# An antibody Fv against a lytic transglycosylase domain

The site posed a mixed chemical problem. Its helices presented aromatic and aliphatic side chains that invite burial, close to charged residues and exposed backbone groups that need polar partners once water is displaced. The target was a lytic transglycosylase domain-containing protein from Burkholderiaceae.

Target sequence, possibly one domain of the protein: MTKISLIIIASTLLASFNAKADCFDDAANLHNICGKVQCRYLIRPNILRAIAKVESNFNQRAVGYNQNGTRDLGLMQINSIHLPVLRKFGITENHLYDGCTSIYIGAWIYRQNIDIYGDTWNAVGAYNSRTPYYRDIYARKVYVALMAMNSVQLASN

Starting Fv: VH: EVKLVESGGGLVKPGGSLKLSCAASGFTFSDYNMSWVRQTPEKRLEWVATIEAEGSGIYSLDSVKGRFTFFRDNARNTLYLQMSSLRSEDTAMYFCSRNGILLALEYWGQGTLVTVSS VL: DVLMTQTPLSLPVGLGDQASISCRSSQSLLVFMNLNYLEWYLQKPGQSPKLLIYKASNRASGVPDRFSGSGSGTDFTLKISRVEAEDLGVYYCFQPADYPYTFGGGTKLEIK

Here is the predicted structure of the unmutated complex.
Amino acid sequence: MTKISLIIIASTLLASFNAKADCFDDAANLHNICGKVQCRYLIRPNILRAIAKVESNFNQRAVGYNQNGTRDLGLMQINSIHLPVLRKFGITENHLYDGCTSIYIGAWIYRQNIDIYGDTWNAVGAYNSRTPYYRDIYARKVYVALMAMNSVQLASN
Amino acid sequence: EVKLVESGGGLVKPGGSLKLSCAASGFTFSDYNMSWVRQTPEKRLEWVATIEAEGSGIYSLDSVKGRFTFFRDNARNTLYLQMSSLRSEDTAMYFCSRNGILLALEYWGQGTLVTVSS
Amino acid sequence: DVLMTQTPLSLPVGLGDQASISCRSSQSLLVFMNLNYLEWYLQKPGQSPKLLIYKASNRASGVPDRFSGSGSGTDFTLKISRVEAEDLGVYYCFQPADYPYTFGGGTKLEIK
């Protein structure tokens, strides 16, 4: 719980160096608490990692430009449509280029999807699009990335 | 080094006006929300206003709406508070503060004293 | 408006004693990103307030580990494990969870 705010406020330089691996687990743990209890549907940290792989290949400086004038920002490709709510909480566009900040915000977005769709591939696909055609294509990309990560983890275990 | 320096305080009569400034340095001013907080003679702290980065939103106490105008000049790294129709209950030390991510008041200036006395 | 109630108003302590300060809010401060929007500030005599604890339990940079914050929702506590002379002053809790943002009334920590 406490690591997220300390990393963001006190140790930006250290966080940018190695924080990405720690931040996925921390972000999932943070967003799996619903009030004082564990949420009904849990975010799997490796899903967040697989999303980051698909969205930016872990490039915290990534920028995407959309035809509707919005942008996708940082490691988790946070859409600029979220900036009005983020600014209310002191998070600006430039903060989204910090890898850990991008991960926590991406997890917050995914929490909203998983609450609607459950722990399903529709929740994963909805990170990119709720239109079934594009949703399902995206979910498959994330699935492939996740399986590659799991193969490495199984070999380690 | 983050620095915030308030100025413009003074003694005014009720109904009077003052303009406070907060000069900021040591950080990218346009990236941060900024707040005004005041401290009464009784040492109570009272949040007055928050001005979002890039000027996208301004939030303030209802009791100062219509009397206080808040603005920032990101090109000059300066936060402003224009006060009018001042009342004795506006007497306070006025601080500017930089909001952190998730709104903690991370850095505070030394304050500028506003005294409203008949 | 979120009412922030601090107790005690004055806390006389001996040097080296433990001190405990309570802050209670009239509504839950557990909001955006599942965080408790509760900060603790210390104002030493003649100085501006300084951030001690953010989001209920996180020590700000340079704050000694004898300070700890705890609590969630509506009930929060600041503890000082061994009071030193430099800890004397007024402690305030603060919520930036809901407009208007509000402070507690303060707790003066002083030598008995």

All structures and effects on binding were computed, not measured. Binder residues carry H: or L: for the heavy or light chain, and target residues have no prefix. Numbering is sequential along each chain.

In the starting model, CDR-L1 laid L:Phe32 and L:Met33 against a hydrophobic patch around Trp108. CDR-H3 formed a backbone hydrogen bond from H:Leu102 to Phe89, while the other heavy-chain loops reached Arg87, Thr92 and Asn94.

## The polar edge, the hydrophobic patch and the base of CDR-H3

Round 1 combined H:Asp31 to Leu, H:Glu52 to Arg and L:Phe32 to Ile, giving a far poorer predicted binder. H:Asp31 in CDR-H1 had hydrogen-bonded to Thr92 and Asn94, H:Glu52 in CDR-H2 had rested against Arg87, and L:Phe32 had covered Leu86, Phe89 and Trp108. The variant could not be placed reliably, so lost hydrogen bonding, charge repulsion and reduced burial were all possible causes.

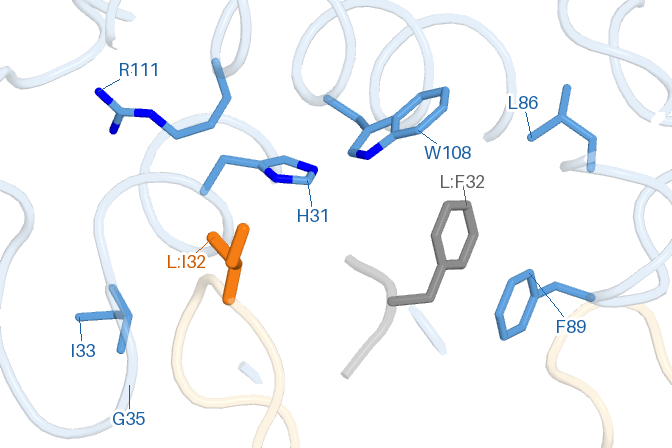
L:Phe32 to Ile, overlaid on the earlier pose near Leu86, Phe89 and Trp108, with the old side chain gray, the new one orange and target residues blue. The close-ups each come from a single predicted structure, whose polar contacts are dashed; a bond that most other predictions lack is treated as absent in the text.

Round 2 changed H:Glu106 to Leu in CDR-H3 and was expected to enhance affinity. Neither side chain held a steady target contact, but the pose shifted and H:Leu103 left Phe89. The contacts did not explain the gain. This variant became the working design.

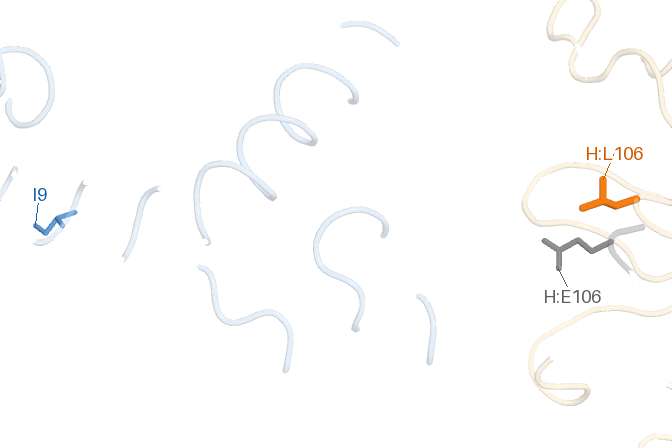
H:Glu106 to Leu, shown with Ile9.

In round 3, H:Asn33 to Ser, H:Tyr59 to Leu and L:Phe32 to Leu were together expected to reduce affinity sharply. H:Asn33 had bonded to the Arg87 backbone and L:Phe32 had nestled among Val85, Leu86, Phe89 and Trp108, whereas H:Tyr59 in CDR-H2 had no stable partner. Shorter side chains may have fallen out of reach, though no dependable pose emerged to show it.

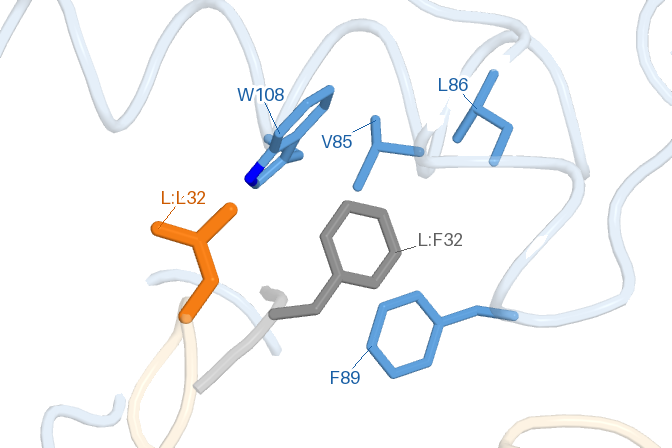
L:Phe32 to Leu, overlaid on the earlier pose near Val85, Leu86, Phe89 and Trp108.

## The light-chain loops and CDR-H3 around Lys88 and Phe89

L:Tyr99 to Trp in CDR-L3, the sole mutation of round 4, made a much poorer predicted binder. Tyrosine had lain against Lys88, while tryptophan kept no lasting contact. The larger ring probably fitted badly there.

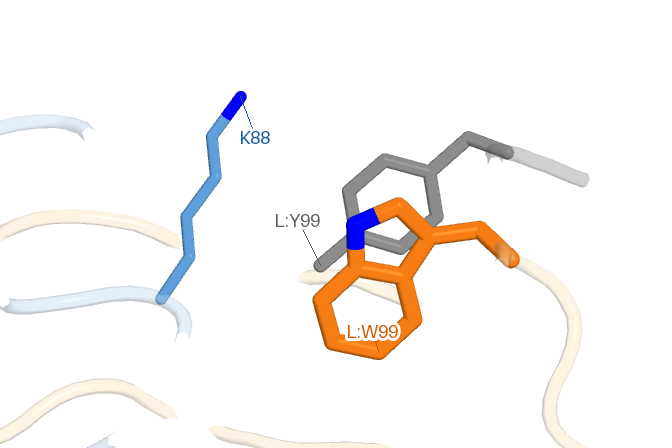
L:Tyr99 to Trp, shown with Lys88.

Round 5 brought L:Phe32 to Met, L:Met33 to Ile and L:Tyr99 to Ala, and was expected to reduce affinity greatly. It removed both aromatic rings and put a branched side chain where flexible methionine had touched His31, Ile105 and Trp108. With no trustworthy pose, the loss could not be divided among the three.

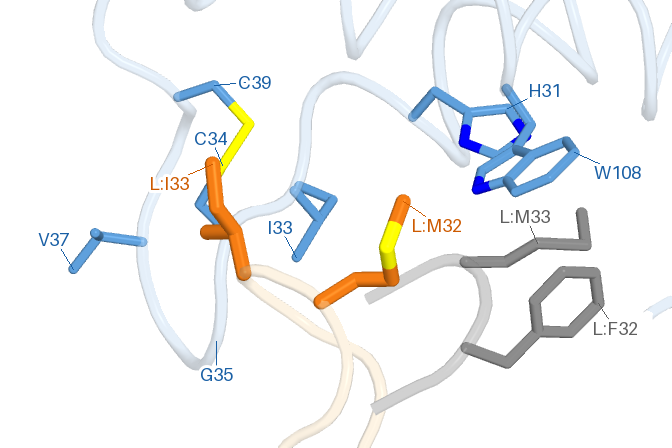
L:Phe32 to Met and L:Met33 to Ile, overlaid on the earlier pose near His31, Ile33 and Trp108.

Changing H:Gly100 to Tyr in round 6 produced a far poorer predicted binder. This CDR-H3 glycine had grazed Phe89 and Gly90, and tyrosine found no steady partner, although H:Tyr59 now met Lys88 and H:Leu103 regained Phe89. The loop may need glycine's small size or backbone freedom.

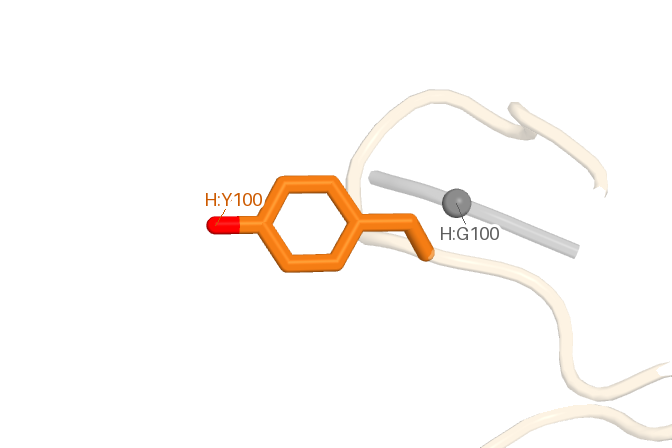
H:Gly100 to Tyr, with no target residue near enough to draw.

## The heavy-chain face from Arg87 to His95

Round 7 joined H:Glu54 to Asp and H:Ile58 to Thr in CDR-H2 with L:Ala60 to Asp in CDR-L2, and the result was a poorer predicted binder. None of the original residues had steadily engaged the target. In the shifted pose, H:Asp54 brushed Arg87 and H:Glu52 gained a salt bridge to it, so the contacts left the decline unexplained.

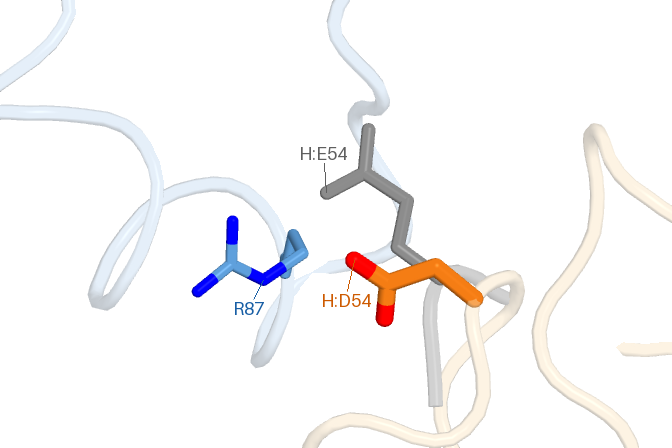
H:Glu54 to Asp near Arg87, with the old binder overlaid on the new pose.

H:Glu52 to Asp, H:Ile101 to His and L:Tyr37 to Phe, in round 8, were expected to reduce affinity severely. H:Glu52 had contacted Arg87, H:Ile101 in CDR-H3 had leaned on Ile91 and His95, and L:Tyr37 in CDR-L1 had flanked Phe89. A polar histidine might suit isoleucine's place poorly, but the variant's pose was uncertain and no mutation was isolated.

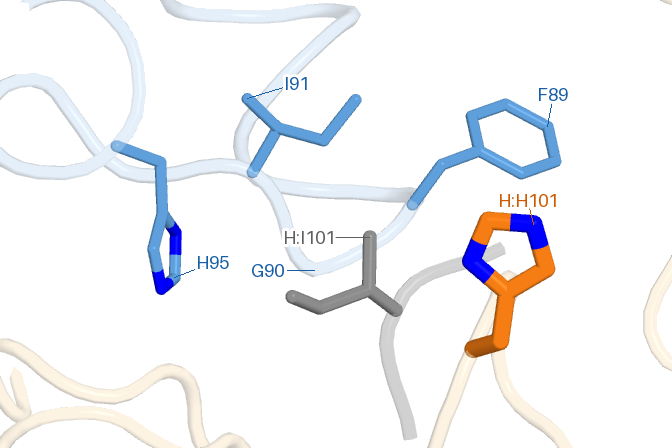
H:Ile101 to His, overlaid on the earlier pose near Phe89, Gly90, Ile91 and His95.

Round 9 tested H:Ile58 to Thr alone and left predicted affinity about the same. Neither residue made a steady contact, although H:Ile101 lost touch with Ile91. This mutation alone was therefore unlikely to explain round 7, and it was not kept.

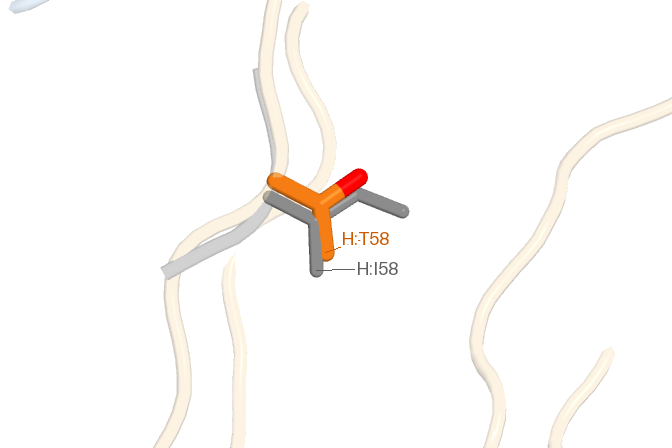
H:Ile58 to Thr, with no target residue within drawing range.

## The loops facing Lys88 and Phe89

With H:Gly100 to Leu, L:Leu30 to Thr and L:Phe32 to Val, round 10 yielded a much poorer predicted binder. It added bulk beside Phe89 and Gly90, altered the CDR-L1 residue lying on Gly35, and shrank the side chain covering the hydrophobic patch. Any of these could have mattered, and no reliable complex was obtained.

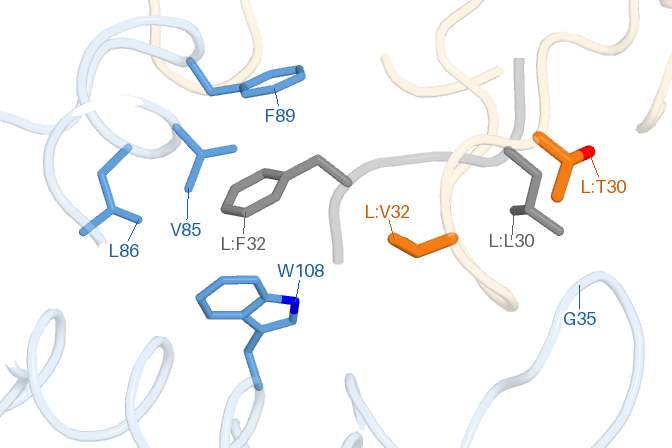
L:Phe32 to Val and L:Leu30 to Thr, overlaid on the earlier pose near Gly35, Phe89 and Trp108.

Round 11, L:Tyr99 to Gln, gave a roughly equivalent predicted binder and was not retained. Glutamine only skimmed Lys88, and as the pose moved, H:Leu103 recovered Phe89 while L:Phe32 lost Val85. An aromatic ring thus seemed dispensable here, which pointed to bulk or shape as tryptophan's problem.

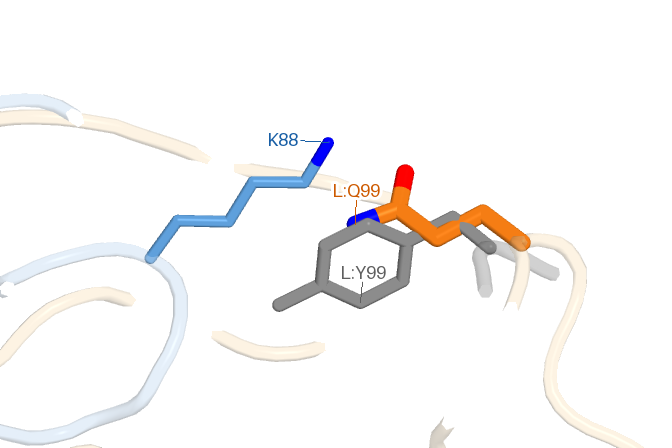
L:Tyr99 to Gln near Lys88, with the old binder overlaid on the new pose.

Round 12 combined H:Glu52 to Ser, L:Ala97 to Val and L:Tyr99 to Trp, and a large reduction in affinity was expected. The original residues had met Arg87, the fringe of Phe89 and Lys88, respectively, but the variant had no convincing pose. The tryptophan might have sufficed, given round 4, so little could be learned about its companions.

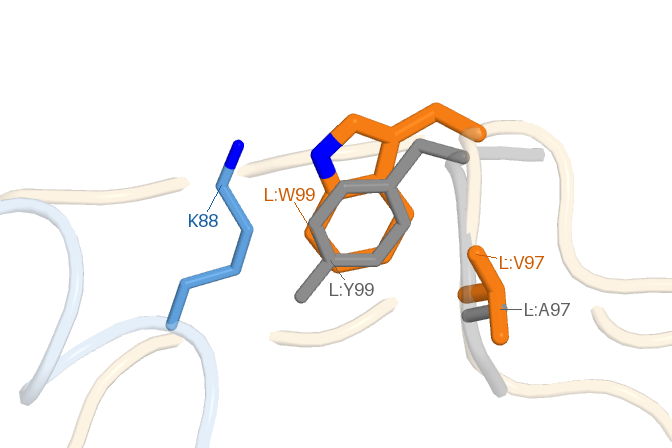
L:Tyr99 to Trp and L:Ala97 to Val, overlaid on the earlier pose near Lys88.

## CDR-L2 and the start of CDR-H3

L:Ala60 to Asp, alone in round 13, was expected to leave affinity essentially unchanged. Where alanine had no stable contact, aspartate formed a salt bridge with Lys3, which H:Leu106 and H:Tyr107 also touched. Pairing charges near a chain terminus may barely repay the cost of desolvating and ordering them. The mutation was set aside, leaving H:Glu54 to Asp, or the combination, as the likelier cause in round 7.

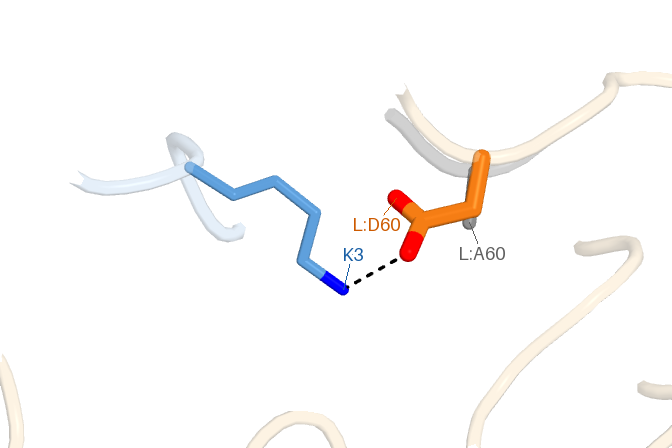
L:Ala60 to Asp near Lys3, with the old binder overlaid on the new pose.

Round 14 changed H:Asn99 to Gly in CDR-H3 and made neither a better nor a poorer predicted binder. The position lacked steady contacts before and after. H:Glu54 drew near the like-charged Glu93 without evident net cost, and the working design stood.

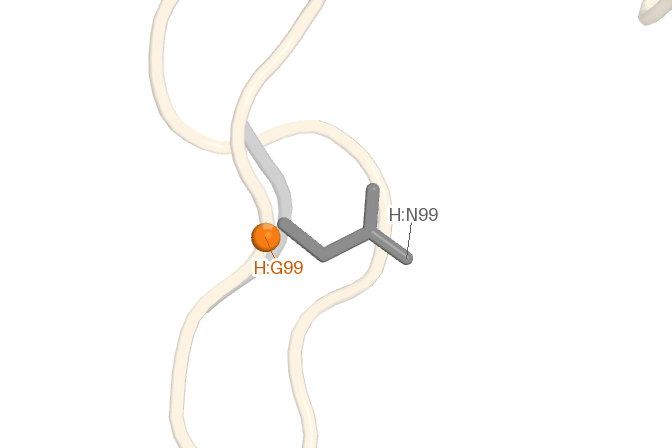
H:Asn99 to Gly, with the old binder overlaid on the new pose and no target residue close enough to draw.

## The stretch from Arg87 to Gly90

In round 15, H:Glu52 to Tyr, H:Tyr59 to Met and L:Pro96 to Ala gave a far poorer predicted binder. H:Glu52 had adjoined Arg87, L:Pro96 had lightly touched Phe89, and H:Tyr59 had no regular contact. Crowding at Arg87 or a loosened CDR-L3 was plausible, but the pose was too uncertain to tell.

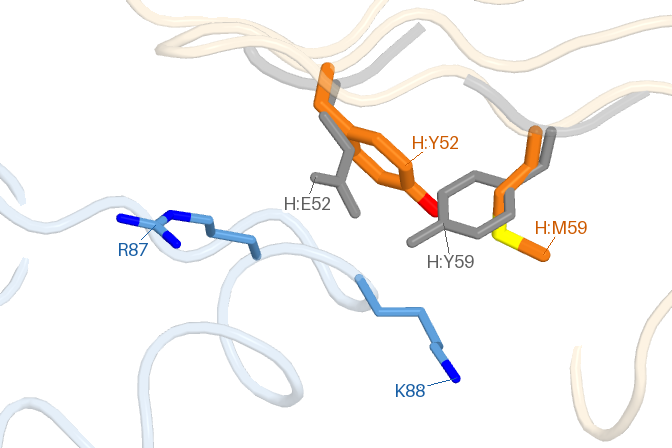
H:Glu52 to Tyr and H:Tyr59 to Met, overlaid on the earlier pose near Arg87 and Lys88.

Round 16 combined H:Leu103 to Asn and H:Leu105 to Tyr in CDR-H3 with L:Ala60 to Asp, and was expected to enhance affinity. None of these positions had held a steady contact in the working design. The pose shifted, and H:Asn103 hydrogen-bonded to the Lys88 backbone while resting against Phe89; the other two remained unengaged. An amide that satisfies exposed backbone offered a plausible explanation, though it was never tested alone. All three mutations were carried forward.

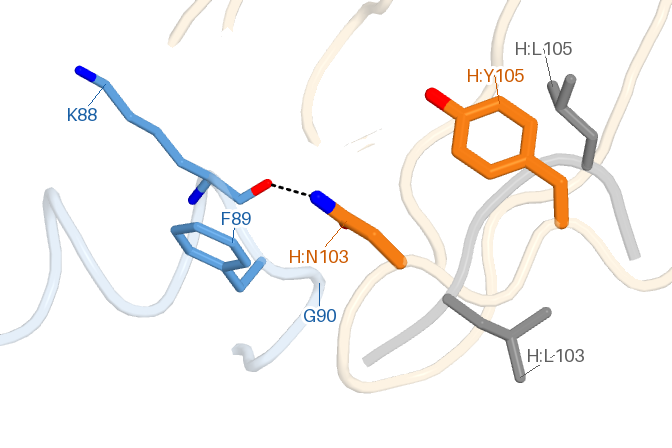
H:Leu103 to Asn and H:Leu105 to Tyr, shown with Lys88, Phe89 and Gly90 and with the old binder overlaid on the new pose.

## The whole interface

The round 16 variant was the best overall and a far better predicted binder than the start. It carried H:Leu103 to Asn, H:Leu105 to Tyr, H:Glu106 to Leu and L:Ala60 to Asp, and its interface was modelled with moderate confidence.

Final Fv: VH: EVKLVESGGGLVKPGGSLKLSCAASGFTFSDYNMSWVRQTPEKRLEWVATIEAEGSGIYSLDSVKGRFTFFRDNARNTLYLQMSSLRSEDTAMYFCSRNGILNAYLYWGQGTLVTVSS VL: DVLMTQTPLSLPVGLGDQASISCRSSQSLLVFMNLNYLEWYLQKPGQSPKLLIYKASNRDSGVPDRFSGSGSGTDFTLKISRVEAEDLGVYYCFQPADYPYTFGGGTKLEIK

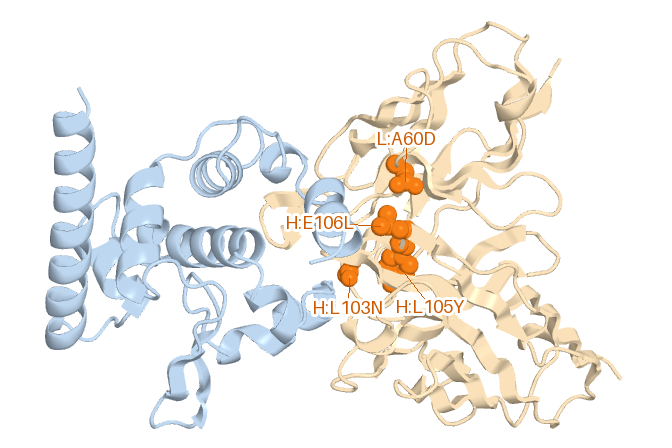
The final complex, with the target pale blue, the binder pale orange and side chains that differ from the start as orange spheres.

The predictions favored a hydrophobic center, with L:Phe32 spanning Val85, Leu86, Phe89 and Trp108, L:Met33 reaching His31, Tyr104, Ile105 and Trp108, and L:Tyr37 beside Phe89. Nonpolar H:Ile101 covered Ile8 and His95. Around these, the best model bonded to the target's backbone through H:Asn33, H:Asn103, L:Asn34, L:Tyr54 and the main chain of H:Leu102. It kept two glutamates at Arg87, with H:Glu52 alongside and H:Glu54 forming a salt bridge. Leucine was preferred to glutamate at H:106, despite having no steady contact.

The clearest things to avoid were a bulky replacement for H:Gly100 and tryptophan at L:99, where glutamine was tolerated. Every variant that replaced L:Phe32 or H:Glu52 was also a far poorer predicted binder, although always in company with other mutations. Overall, the predictions favored preserving that aromatic and acidic pair and refining CDR-H3 beyond H:Leu102, without assuming that an extra salt bridge would help.